Substitutions in a minibinder against a DUF1579 domain-containing protein

Target, a DUF1579 domain-containing protein from the FCB group: MHKHKAGPIFVALVVWLGWSATSAEARERIEFESVHINMVTSFDTLIVGDNADRFIALMRAQGAGRRISGPVEPPYSIEIWGTGDYADGMGEETGYGKFIFEDGSAFFEEWTGTAQNNRAVGTAIYYDGSGRFEGMTGGSNWDCTSMGDRFSCDVEGWIEVP

Starting minibinder, 84 residues: SEEEIEEFILKMIKEHIDNPDKVIEELKENVDKLSEDSVYRILYLFIMTLSEIYDPESEEYRYHLFKMADIIFEYLDRKEEEEQ

Predicted structure:
């Protein structure tokens, strides 16, 4: 059963008030694509009951990323902290990441996704920027493929900096 | 051979991580002779060994990691262009 849309008058009033409140601050929006290469540095599991195909995990990874479209940047370092809940080669994953750039500017991400076999896809929300990223917001879509202790990701993202 | 080059570089990482620039220079000279899998195995050991010396959030870690990463990203770009 589909819900019907809100009425035009109500939507217009909300949008108008919202624009008036937020239009005093200009923000620069940057859209980009990146490639990440990460190495799993630790992977700990708790097997549920007597079924080795059902487990929860804690994961750490380290790596580097580079933009392939958008403003040119040097590579940046990546740290990842993750957890997952898996059954039969499929699972839901969540975690955090930290990106540190050449000048020491940094920001974090909170990510969530789904895994099937050697592929995971998901999203992230960026937060806690420092240096040139102070006050930033943003997010991404990511698509990763793993092989052994490594995984590579294609990332499509955006940031807004005050 | 590719296996001999990979083994030599892996040995250099284990023995010379206190001078990471030496490892980086050797990889740069030989990277086009290596398969993608060899390059990833080298990066893995480099990251793990570098992390034993430098805090992953330190400027020193980033300095060496970024030089290695540039070589690997440029290698991957060249391989992609050759396949098109």
């Amino acid at each position: 059963m589909h819900k019907h849309k809100a009425g035009p008058i109500f939507v217009a009033l909300v949008v108008w008030l919202g624009w008036s409140a937020t239009s005093a601050e200009a923000r620069e929006r940057i859209e980009f694509e990146s490639v990440h290469i990460n190495m799993v540095t630790s992977f700990d599991t708790l097997i549920v009951g007597d079924n080795a195909d059902r487990f929860i995990a804690l994961m750490r990874a380290q790596g580097a990323g580079r933009r392939i479209s958008g403003p040119v940047e040097p590579p940046y370092s990546i740290e990842i902290w993750g957890t997952g809940d898996y059954a039969d080669g499929m699972g839901e994953e969540t975690g955090y990441g930290k990106f540190i750039f050449e000048d020491g500017s940094a920001f974090f991400e909170e990510w969530t996704g789904t895994a099937q076999n050697n592929r995971a896809v998901g999203t992230a929300i960026y937060y806690d920027g420092s240096g040139r990223f102070e006050g930033m917001t943003g997010g991404s879509n990511w698509d990763c493929t793993s092989m052994g202790d490594r995984f590579s990701c294609d990332v499509e993202g955006w940031i807004e900096v005050p | 051979s590719e296996e001999e080059i990979e083994e030599f570089i892996l040995k250099m990482i284990k023995e010379h991580i206190d001078n990471p620039d030496k490892v980086i220079e050797e990889l740069k000279e030989n990277v086009d002779k290596l398969s993608e899998d060899s390059v990833y195995r080298i990066l893995y050991l480099f990251i793990m060994t570098l992390s034993e010396i430098y805090d992953p959030e330190s400027e020193e870690y980033r300095y060496h990691l970024f030089k290695m990463a540039d070589i690997i990203f440029e290698y991957l770009d060249r391989k992609e262009e050759e396949e098109q």

The site is formed mostly by target strands. It combines nonpolar surface (I37, M39, A64, I100 and the loop residue P75) with polar and charged side chains (Q62, R66, E79, K98 and R150). The binder meets it with helix 3, helix 4 and the loop between them. Every structure and effect on binding described here is computed, and none is measured. Each variant is made from, and compared with, the reference, meaning the best design so far. All substitutions are in the binder.

Variant 1. F73->K replaces a helix 4 ring that rests on target I37, A64, G65 and R66. The variant ranks far worse, and no reliable complex is predicted. A flexible, charged lysine probably covers this shallow patch poorly, and it may be repelled by target R66.

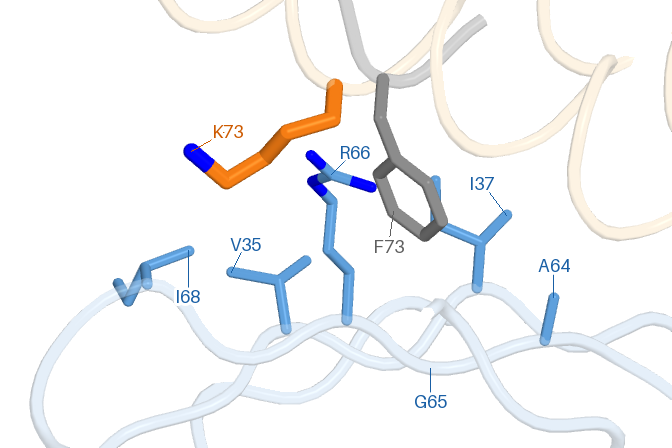
Binder F73->K near target I37, A64, G65 and R66, with the old side chain gray, the new one orange and target residues blue. The close-ups each come from a single predicted structure, whose polar contacts are dashed; the description keeps to bonds found in a majority of the models.

Variant 2. E74->D shortens an acidic side chain on helix 4 that has no consistent contact with the target. The ranking is essentially unchanged, so the reference stays. D74 forms a salt bridge with target R66, and binder A69 meets target P75. The new ion pair may add little because binder D77 already pairs with that arginine.

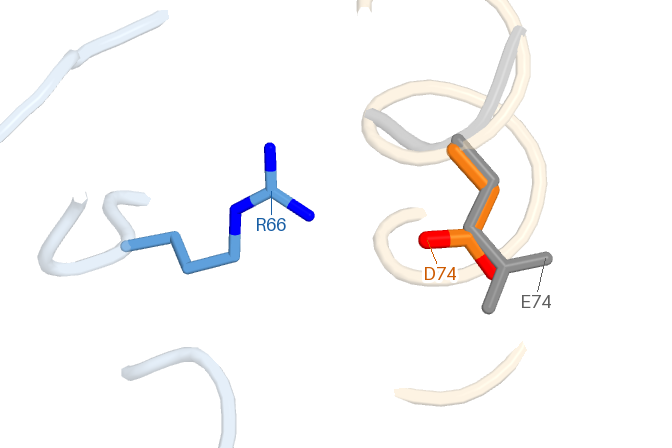
Binder E74->D beside target R66.

Variant 3. E2->D, R62->V and F73->Y are made together. E2, on helix 1, has no lasting target contact; R62, on helix 4, lies against target I100 and hydrogen-bonds to the F101 backbone; F73 covers the patch around target G65. The result is a large predicted loss, with no dependable placement of the binder. Valine cannot make the arginine's hydrogen bond, and tyrosine adds a hydroxyl to a packed ring, but this variant does not separate their effects.

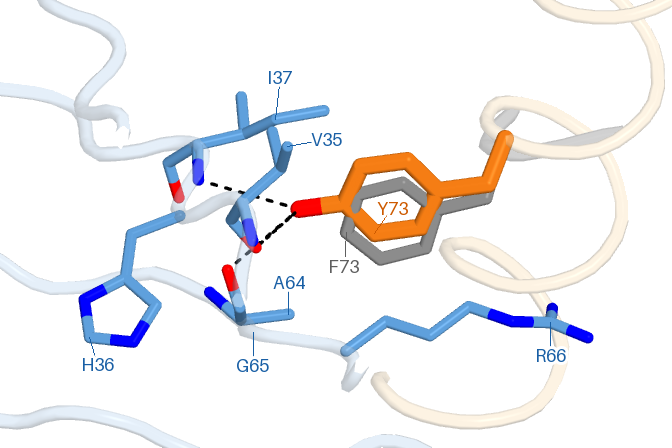
Binder F73->Y near target I37, A64, G65 and R66.

Variant 4. D37->P, E57->Q and Y61->K alter polar contacts. D37 on helix 3 pairs with target R150, and Y61 on helix 4 hydrogen-bonds to target Q62. E57, in the loop, pairs with target K98 and touches I100 and the like-charged E79. This combination ranks far worse and yields no trustworthy pose. Lost salt bridges, a lost hydrogen bond or distortion of the helix by proline could each contribute.

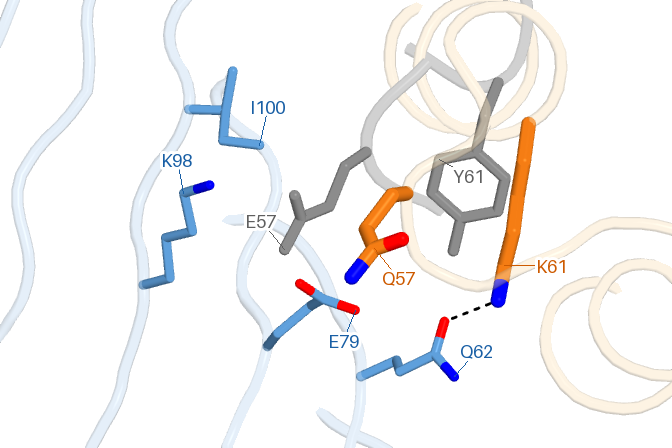
Binder E57->Q and Y61->K with target Q62, E79, K98 and I100.

Variant 5. D37->Y, I47->N and L76->M change the partner of target R150, a helix 3 residue resting on target Q62, and a helix 4 residue grazing target I37. A large predicted loss follows, and the binding mode is unresolved. Removing the charge at 37 or making 47 polar may be costly, although no single cause is isolated.

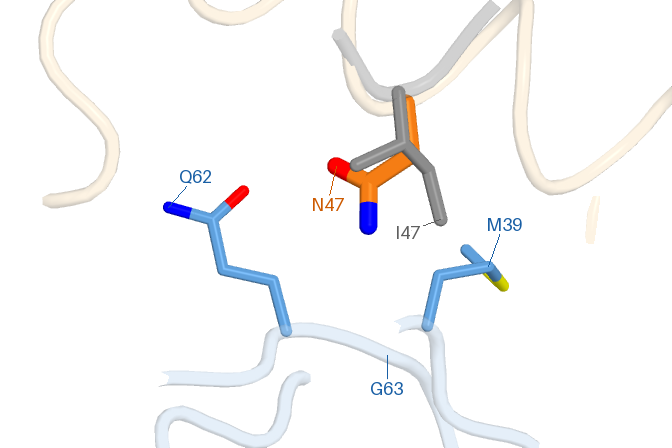
Binder I47->N near target M39, Q62 and G63.

Variant 6. M48->A, Y61->Q and D70->M replace residues that touch target T41, Q62 and P75, respectively. The design ranks far below the reference and cannot be placed with confidence. Smaller side chains at 48 and 61 may leave gaps, but the change at 70 could also be responsible.

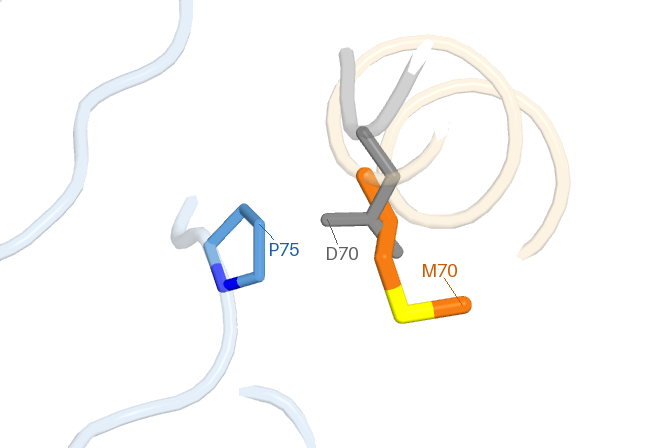
Binder D70->M beside target P75.

Variant 7. F73->Y, now alone, adds a hydroxyl to the ring that lies on target I37, A64, G65 and R66. The predicted loss is large, and no reliable pose emerges. This substitution would suffice to explain variant 3. Since lysine also ranks far worse here, the patch seems to suit a nonpolar group and to offer no good environment for a polar tip.

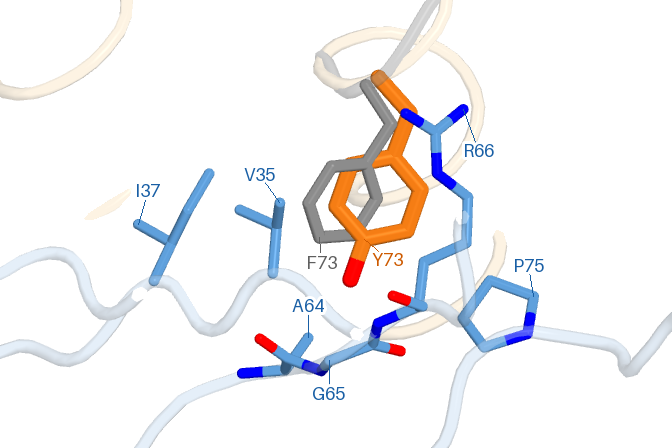
Binder F73->Y, laid onto the earlier design's pose, with target I37, A64, G65, R66 and P75.

Variant 8. L65->I moves the branch point of a helix 4 side chain that sits against target A64 and S77. It ranks far worse. I65 only brushes target G63 and A64. Binder Y44 loses its hydrogen bond to the target V40 backbone and binder E57 leaves target E79, while binder L43 and A69 gain contact with target I37 and P75. Branching next to the backbone probably denies isoleucine the reach of leucine.

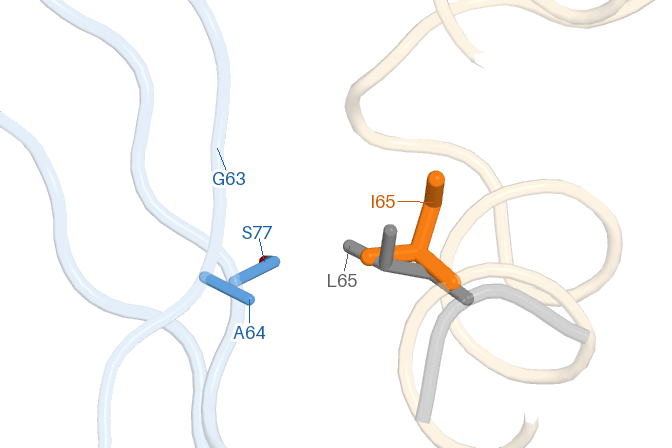
Binder L65->I with target G63, A64 and S77.

Variant 9. L76->V shortens the helix 4 residue that grazes target I37. This variant ranks better and becomes the reference. V76 rests on target R66, and the contacts of helix 3 shift. Binder L43 moves from target M39 to I37, binder Y44 gains target I37 and N38, and binder D37 and Y40 release target R150. The smaller side chain may let the helices settle more favorably across the strands.

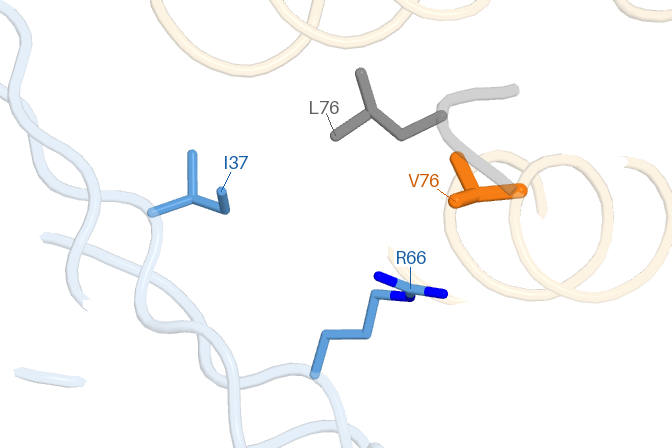
Binder L76->V with target I37 and R66.

Variant 10. L43->I, Y44->E and I47->E all fall on helix 3. L43 touches target I37, Y44 spans target I37, N38, M39 and R150, and I47 lies on target Q62 and G63. Together they give a large predicted loss and no convincing complex. Burying carboxylates in a largely nonpolar face is a likely cost, though the individual effects are unknown.

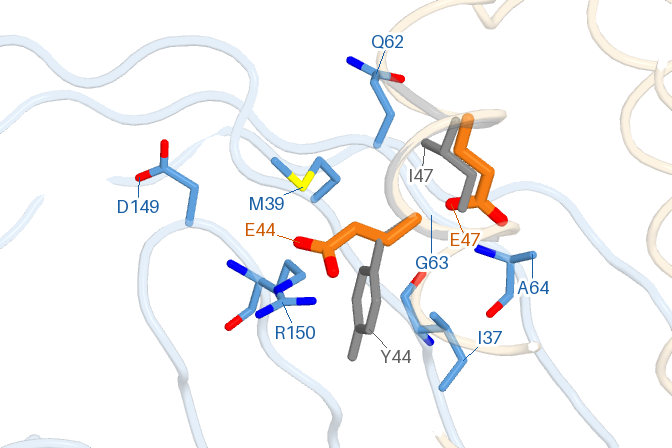
Binder Y44->E and I47->E, laid onto the earlier design's pose, with target I37, M39, Q62, G63 and R150.

Variant 11. P56->H replaces a loop proline that leans on target Q62 and E79. It ranks far worse. H56 hydrogen-bonds to both residues, but helix 3 returns toward its starting contacts, and binder Y44 loses target I37, N38 and R150. Proline may hold the loop in a shape that matters more than the added hydrogen bonds.

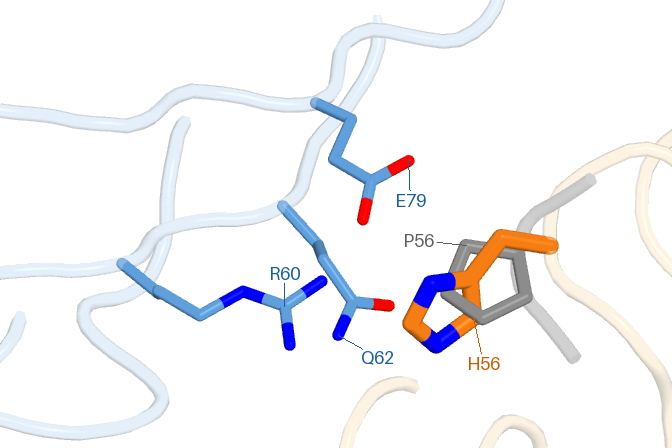
Binder P56->H with target R60, Q62 and E79.

Variant 12. I5->L changes a helix 1 residue with no persistent target contact. The outcome is a large predicted loss. L5 also stays off the target, yet binder L43 and Y44 leave target I37, and binder Y40 returns to target R150. Altered packing within the binder is possible, but direct contacts do not explain the result.

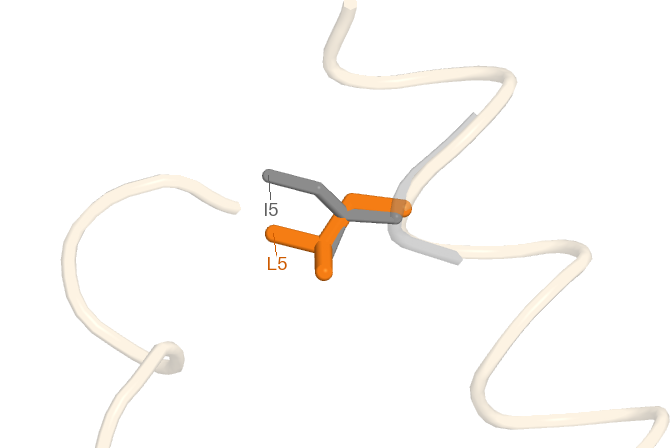
Binder I5->L, with the old binder laid onto the new pose and no target residue near enough to draw.

Variant 13. M48->Y, S51->T and R62->L are combined. On helix 3, M48 touches target M39 and S51 skims target T41 and Q62; on helix 4, R62 lies against target I100. The result is a predicted gain, and all three join V76 in the new reference. Y48 and L62 keep the same partners, while T51 sits more fully on target Q62. Binder Y44 gains a hydrogen bond to the target F151 backbone and binder E57 reaches target I100, although binder L65 leaves target A64 and binder D70 nears the like-charged target E102. Improved nonpolar packing is plausible, but no one substitution can be credited.

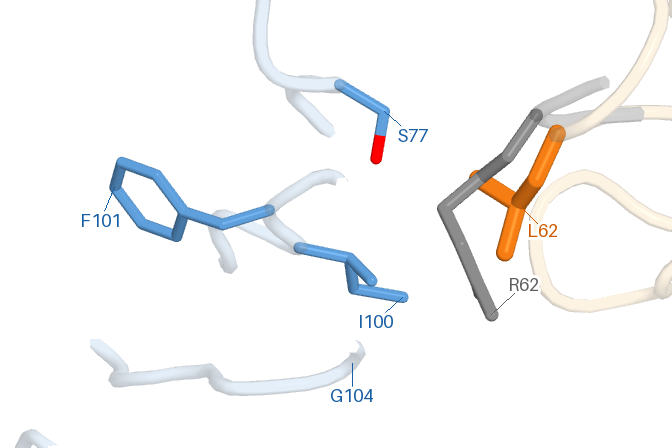
Binder R62->L with target S77, I100, F101 and G104.

Variant 14. Y44->L removes the ring that spans target I37, N38, M39 and R150, along with its hydrogen bond to the F151 backbone. The variant ranks about level with the reference and is not carried forward. L44 keeps the same packing partners, and binder Y48 gains target T41. Nonpolar coverage therefore appears more important here than the hydrogen bond.

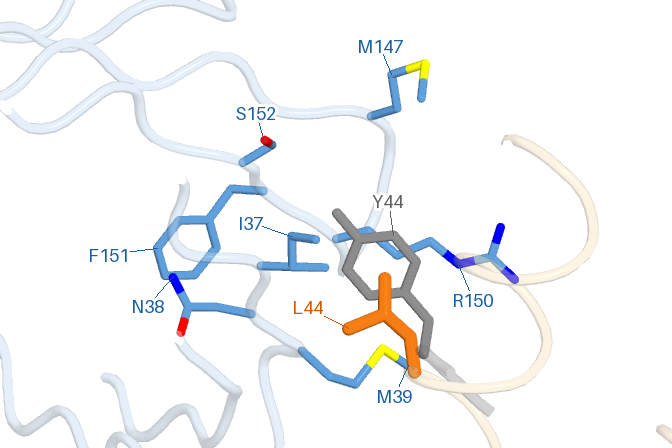
Binder Y44->L with target I37, N38, M39, R150 and F151.

Variant 15. L43->F enlarges a helix 3 side chain that now makes only glancing contact with target I37. It ranks worse. F43 lies against target I37 and A64, and binder I47, Y48 and F73 also gain contacts, but binder Y40 and Y44 lose their hydrogen bonds to target R66 and F151. The ring may wedge its neighbors out of position despite the added contact.

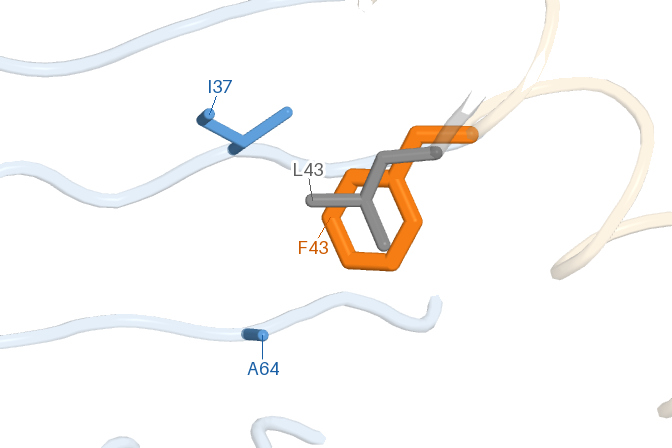
Binder L43->F with target I37 and A64.

Variant 16. L65->S puts a small polar residue in place of the leucine resting on target S77. The predicted loss is large. S65 makes no stable target contact, binder Y40 loses its hydrogen bond to target R66, and binder Y44 slips off target I37 and N38. Taken with variant 8, this suggests that both the length and the shape of leucine help seat the binder.

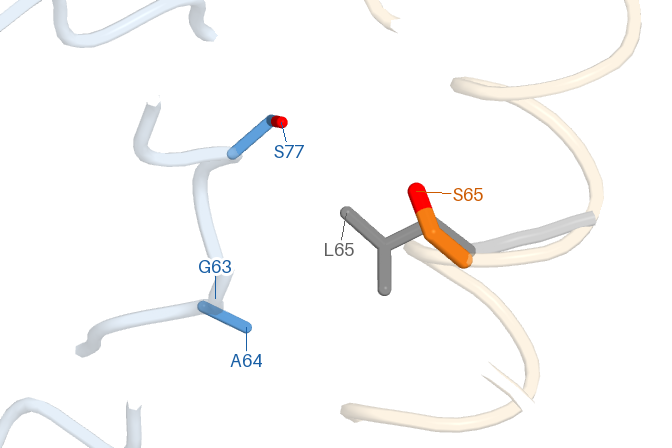
Binder L65->S with target G63, A64 and S77.

The best design overall is variant 13, which carries M48->Y, S51->T, R62->L and L76->V. It ranks better than the starting design, and its interface is predicted with confidence.

Final sequence: SEEEIEEFILKMIKEHIDNPDKVIEELKENVDKLSEDSVYRILYLFIYTLTEIYDPESEEYLYHLFKMADIIFEYVDRKEEEEQ

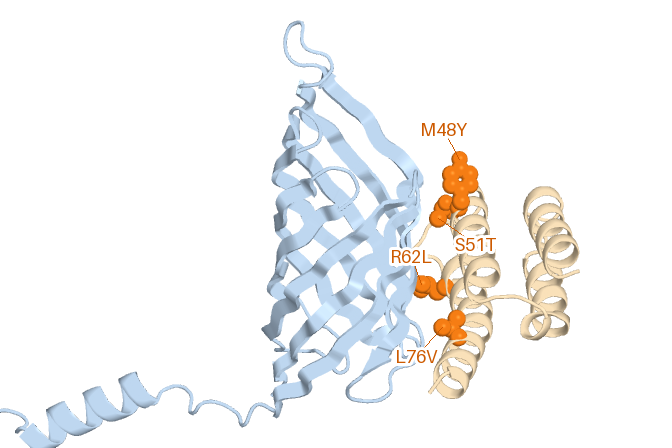
The final complex, with the target pale blue, the binder pale orange and side chains that differ from the start as orange spheres.

The predictions favor a closely fitted nonpolar face with charged residues at its edges. The clearest preferences in the binder are phenylalanine at 73 over target A64, G65 and R66, leucine at 65 against target S77, proline at 56 beside target Q62 and E79, and valine rather than leucine at 76. Binder position 44 accepts tyrosine or leucine across target I37 to M39. Binder Y48, T51 and L62 are favored as a set, facing target M39, Q62 and I100.

Other modelled contacts are not tested individually. Binder I47 covers target Q62 and G63, and the ring of binder F66 lies among target P75, Y76 and F101. Acidic binder residues pair with the target's positive charges, E57 with K98, and D77 and E80 with R66, which also hydrogen-bonds to binder Y40.

The predictions disfavor a polar tip at binder position 73, a short or beta-branched residue at 65, histidine at 56, phenylalanine at 43 and, from a combined variant only, acids at 44 and 47. Even a conservative change away from the site, such as I5->L, can bring a large predicted loss. Added hydrogen bonds or salt bridges do not by themselves improve the ranking, and preserving how the helices sit on the strands appears to matter more.